The target was a thioredoxin family protein from Burkholderiales.

Target sequence: MQVVCLCAEWCGTCRDWRPVIDALARAHPQVRWRWLDIEDEADLLGDLDVETLPTLLVGRGDRVLFFGSVLPKAELVKRLVESLATQEHAAAVDGDVAALWQRLR

Starting antibody Fv, with heavy (HC) and light (LC) chains each numbered sequentially: VH: EVQLVESGGGLVQPGGSLKLSCAASGFTFSSHKMNWVRQAPGKGLEWVARIYEPLLGSDTYYADSVKDRFTISRDDSKNTAYLQMNNLKTEDTAVYYCARLASGTRNGNEYWGQGTLVTVSS VL: QTVVTQEPSLTVSPGGTVTLTCGSSTGDGRGIRFANWVQQKPGQAPRGLIGSTTRRFSGTPARFSGSLLGGKAALTLSGVQPEDEAEYYCLLITVYAVVFGGGTKLTVL

All structures and outcomes were predicted computationally and assessed at the interface, not measured.

The first variant paired HC G104N with LC V95Q and was predicted to destabilize the complex severely. HC G104, in CDR-H3, had grazed target L48, D49 and E51, while LC V95, in CDR-L3, had rested against target V70 and L71. No reliable pose emerged. Crowding at the glycine site or a polar amide on a hydrophobic patch could each have been responsible, and the starting design remained the incumbent.

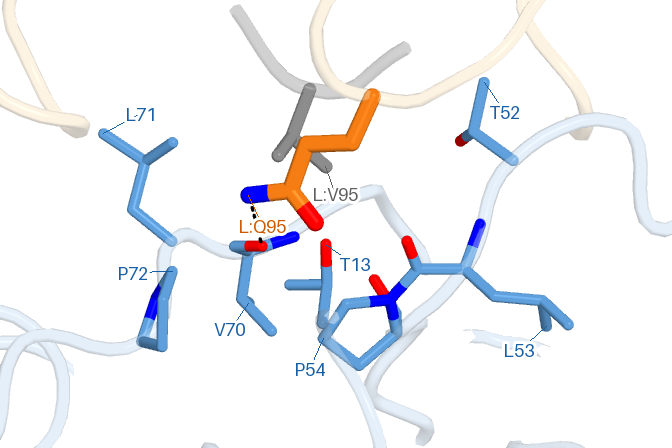
LC V95Q near target V70 and L71, with the old side chain gray, the new one orange and target residues blue. The close-ups each come from a single predicted structure, whose polar contacts are dashed; the discussion ignores those that don't recur across predictions.

HC S103R, in CDR-H3, was also predicted to destabilize the complex strongly. The serine had just reached target E51, and the variant could not be placed with confidence. Although arginine complements glutamate in charge, there may have been too little room for it.

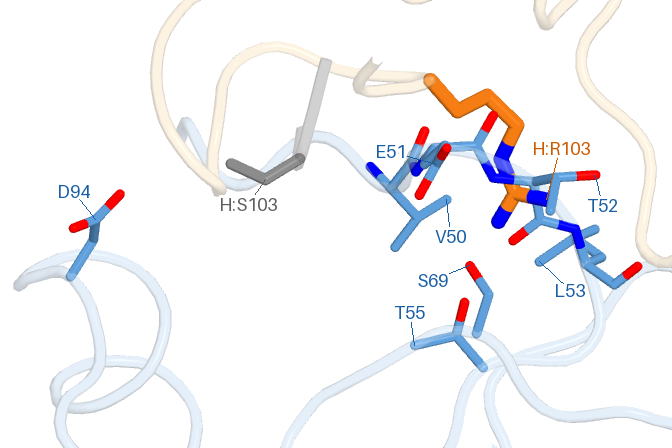
HC S103R, superposed on the incumbent's pose, near target V50, E51 and T52.

A large destabilization was predicted for HC L101E, in the same loop. The leucine had made no consistent target contact, and the variant's pose was uncertain, so contacts offered no explanation. A hydrophobic residue here may have supported the loop's shape.

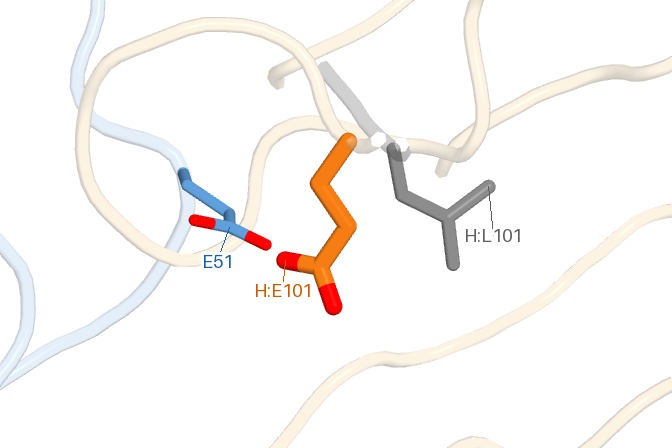
HC L101E, superposed on the incumbent's pose, with target E51.

Together, the CDR-L2 swaps LC S52K and R55N were predicted to destabilize the complex. The lysine met target D49 more closely than serine had, but the asparagine replaced a salt bridge to D49 with a hydrogen bond. Also lost were the LC R33 salt bridge to target E39, LC F34 packing against target V50, and the LC I93 backbone hydrogen bond to target T52. Neither swap could be blamed individually.

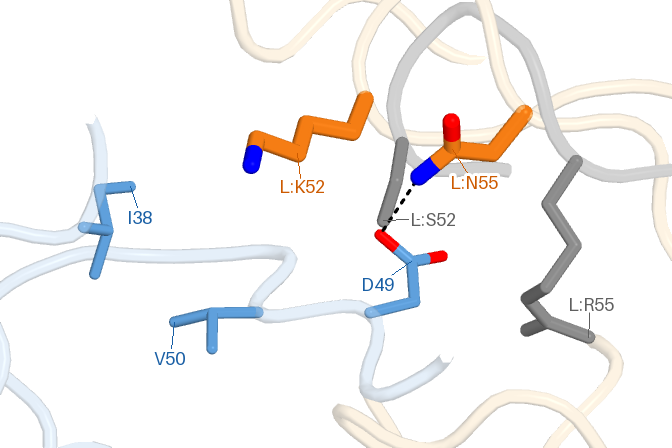
LC S52K and R55N with target I38, D49 and V50.

LC F34T, in CDR-L1, was predicted to destabilize the complex greatly. The phenylalanine had nestled among target loop residues W10, V50, E51, T52 and L53, and no dependable pose was found without it. Threonine was probably too small and polar to cover that surface.

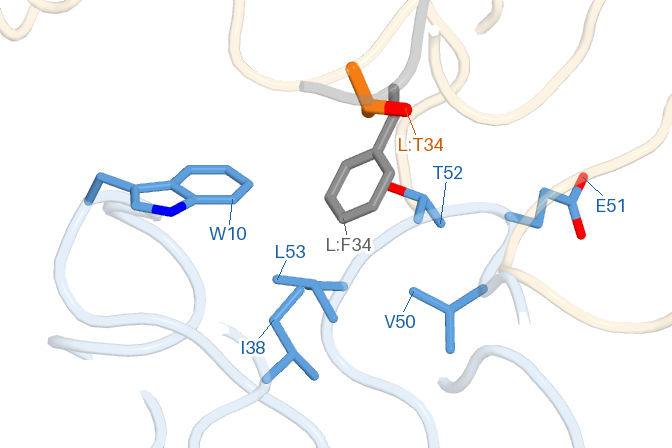
LC F34T, overlaid on the incumbent's pose, with target W10 and V50 to L53.

With HC E53Y, in CDR-H2, the prediction was a less stable complex. The glutamate had only brushed target F66, and the variant's placement was unresolved. So slight a contact did not account for the loss.

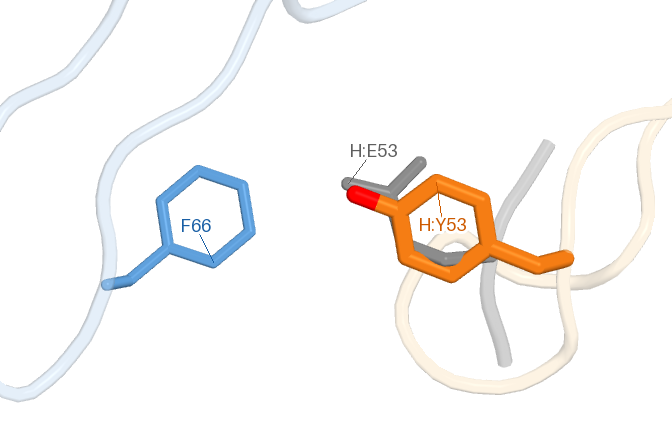
HC E53Y beside target F66.

Combining HC L55T with LC R33H was predicted to destabilize the complex sharply. The CDR-H2 leucine had lain against target strand residue F66, and the CDR-L1 arginine had contacted target W10 and formed a salt bridge with E39. The new pose was unreliable, but reduced hydrophobic surface and loss of positive charge were both plausible causes.

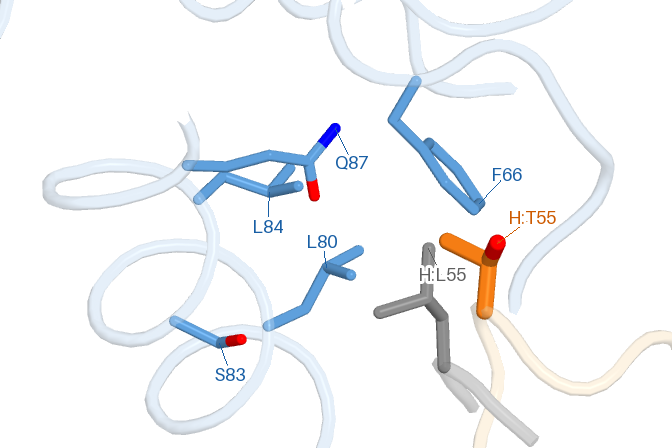
HC L55T near target F66, L80 and L84.

HC T105G with LC I93L was predicted to stabilize the complex. In CDR-H3, glycine gave up threonine's packing and hydrogen bond with target D94, only skimming D49 and D94. In CDR-L3, leucine kept the backbone hydrogen bond to target T52. HC L56 lost contact with target L76, and HC R106 lost its salt bridge to target D96. These changes did not explain the gain, which could not be assigned to either swap. Both entered the incumbent.

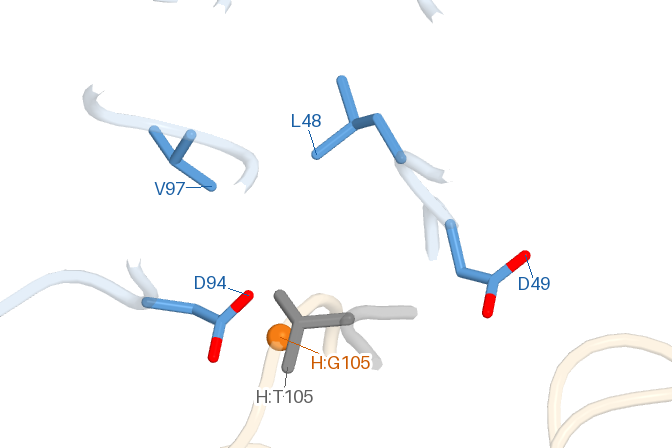
HC T105G near target D49 and D94.

HC L101F was predicted to stabilize the complex further and was carried forward. Neither side chain steadily touched the target, but HC A102 now packed against target E51 and LC S52 gained a backbone hydrogen bond to it, while the LC R33 salt bridge to target E39 disappeared. Given the glutamate result, a large hydrophobic residue may have helped position the surrounding loops.

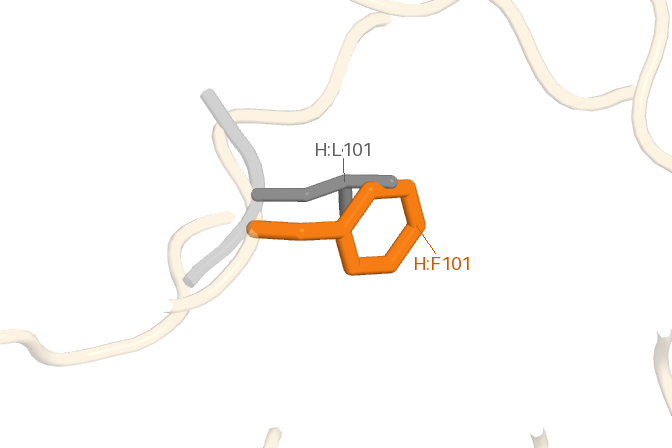
HC L101F, with no target residue near enough to draw.

LC R30E, in CDR-L1, left the predicted stability essentially unchanged. The arginine had no persistent target contact in the incumbent, whereas glutamate lay against target W10 and C11 and hydrogen-bonded to the G12 backbone. The added contacts brought no evident benefit, and the swap was not kept.

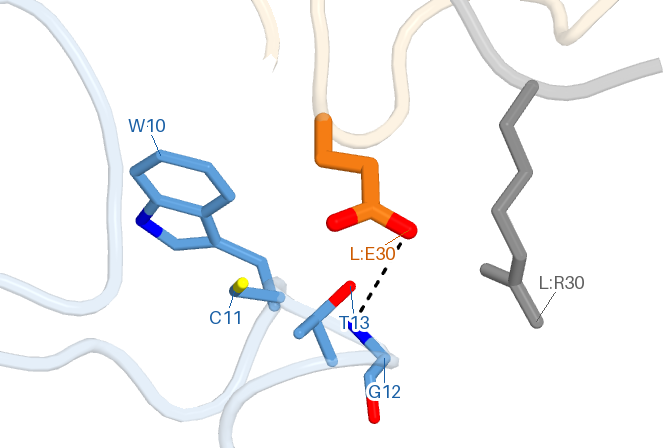
LC R30E near target W10, C11 and G12, with the incumbent overlaid on the variant's pose.

For HC S103K, the complex was predicted to be far less stable. Serine had lightly touched target E51 and F67, and lysine gave no trustworthy pose. As with arginine, the result suggested a site unable to accommodate a long cationic side chain.

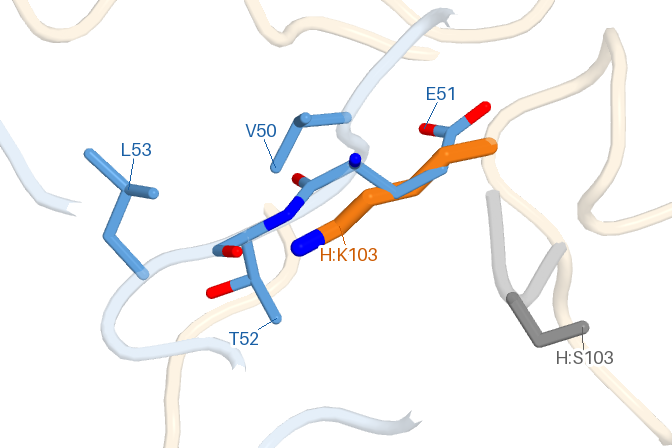
HC S103K, superposed on the incumbent's pose, near target V50 to L53.

HC E53M was predicted to destabilize the complex severely. Glutamate's marginal contact with target F66 vanished, and HC K33, in CDR-H1, lost its packing against target S69 and its hydrogen bond to that residue's backbone. The LC R33 salt bridge to target E39 returned but did not compensate. Since tyrosine had also been unfavorable, the glutamate's charge may have held HC K33 in place.

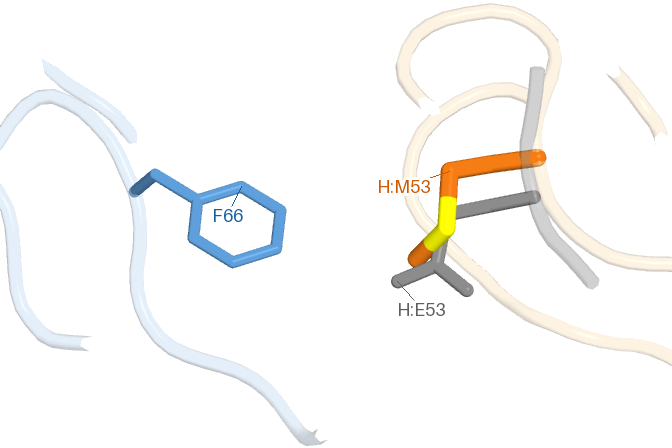
HC E53M beside target F66.

The variant carrying HC G104W and LC T94A was predicted to destabilize the complex greatly. The glycine had skirted target D49 and E51, and the CDR-L3 threonine had grazed target T52. No pose was well defined. Both variants that enlarged HC G104 fared poorly, consistent with a tight space, though each included a second swap.

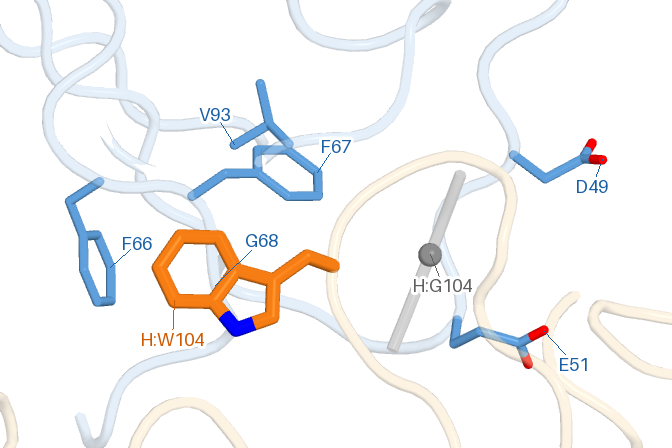
HC G104W, overlaid on the incumbent's pose, near target D49, E51 and F67.

Stabilization of the complex was predicted for HC A102K, in CDR-H3. Alanine had rested on target E51, whereas lysine reached target D49, packing against it and forming a salt bridge. HC R106 also gained a backbone hydrogen bond to target D96. The positive charge probably suited this acidic loop, and the variant became the incumbent.

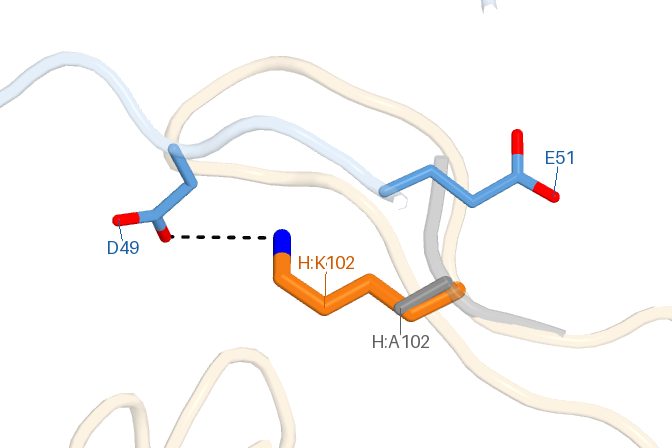
HC A102K with target D49 and E51.

HC Y52K and G105K together were predicted to destabilize the complex strongly. The CDR-H2 tyrosine had covered target L71, and the glycine had by then formed a backbone-to-backbone hydrogen bond with target D49. The variant could not be positioned reliably. Losing aromatic packing, disturbing the close backbone approach, or both might have caused the decline.

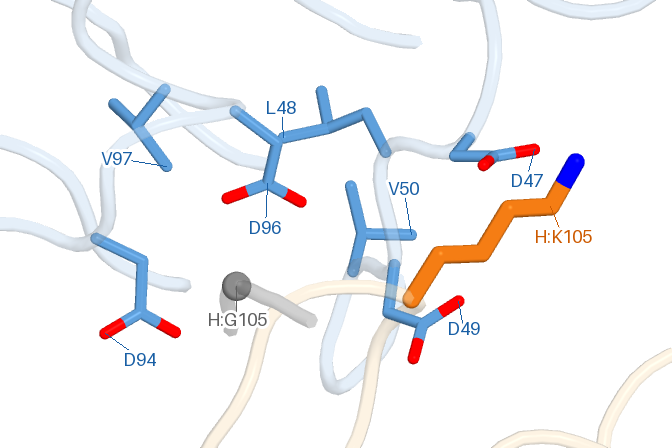
HC G105K, superposed on the incumbent's pose, near target D47, D49, D94 and D96.

LC T94Y gave a large predicted destabilization. The threonine had made only glancing contact with target T52, and the variant had no credible pose. A bulky ring may have crowded the place where CDR-L3 met that target loop.

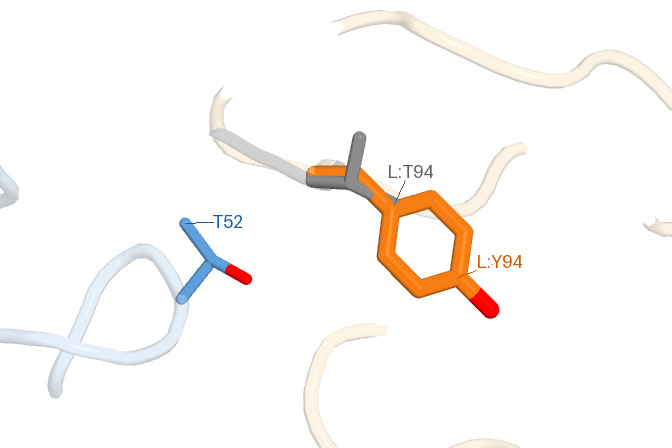
LC T94Y, overlaid on the incumbent's pose, beside target T52.

The best design carried HC L101F, A102K and T105G with LC I93L, and was predicted to form a far more stable complex than the start, with a confidently modelled interface.

Final sequence: VH: EVQLVESGGGLVQPGGSLKLSCAASGFTFSSHKMNWVRQAPGKGLEWVARIYEPLLGSDTYYADSVKDRFTISRDDSKNTAYLQMNNLKTEDTAVYYCARFKSGGRNGNEYWGQGTLVTVSS VL: QTVVTQEPSLTVSPGGTVTLTCGSSTGDGRGIRFANWVQQKPGQAPRGLIGSTTRRFSGTPARFSGSLLGGKAALTLSGVQPEDEAEYYCLLLTVYAVVFGGGTKLTVL

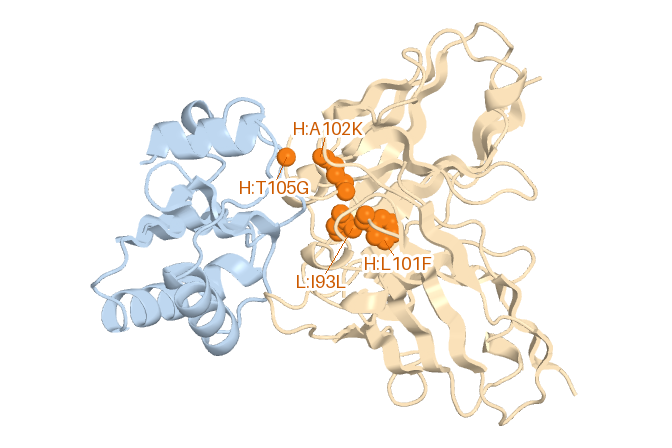
The final complex, with the target pale blue, the binder pale orange and side chains differing from the start as orange spheres.

Overall, the predictions favored an aromatic residue at LC 34 against target W10 and V50 to L53. They also favored hydrophobic cover of target F66, V70, L71, P72 and L80, supplied by HC Y52, L55 and L56 and LC V95 and Y96. Positive side chains faced the target's acids: HC K102 and LC R55 at D49, HC R106 at D47 and, less consistently, LC R33 at E39. HC D59 paired with target K73, while HC K33, HC G105 and LC L93 made hydrogen bonds involving backbone atoms with target S69, D49 and T52, respectively.

Behind these contacts, the predictions preferred phenylalanine at HC 101 and glutamate at HC 53. They disfavored an acid at HC 101, a small polar residue at LC 34, long cations at HC 103 and a bulky ring at LC 94. Glycine appeared preferable at HC 104 and 105, although that evidence came only from paired swaps.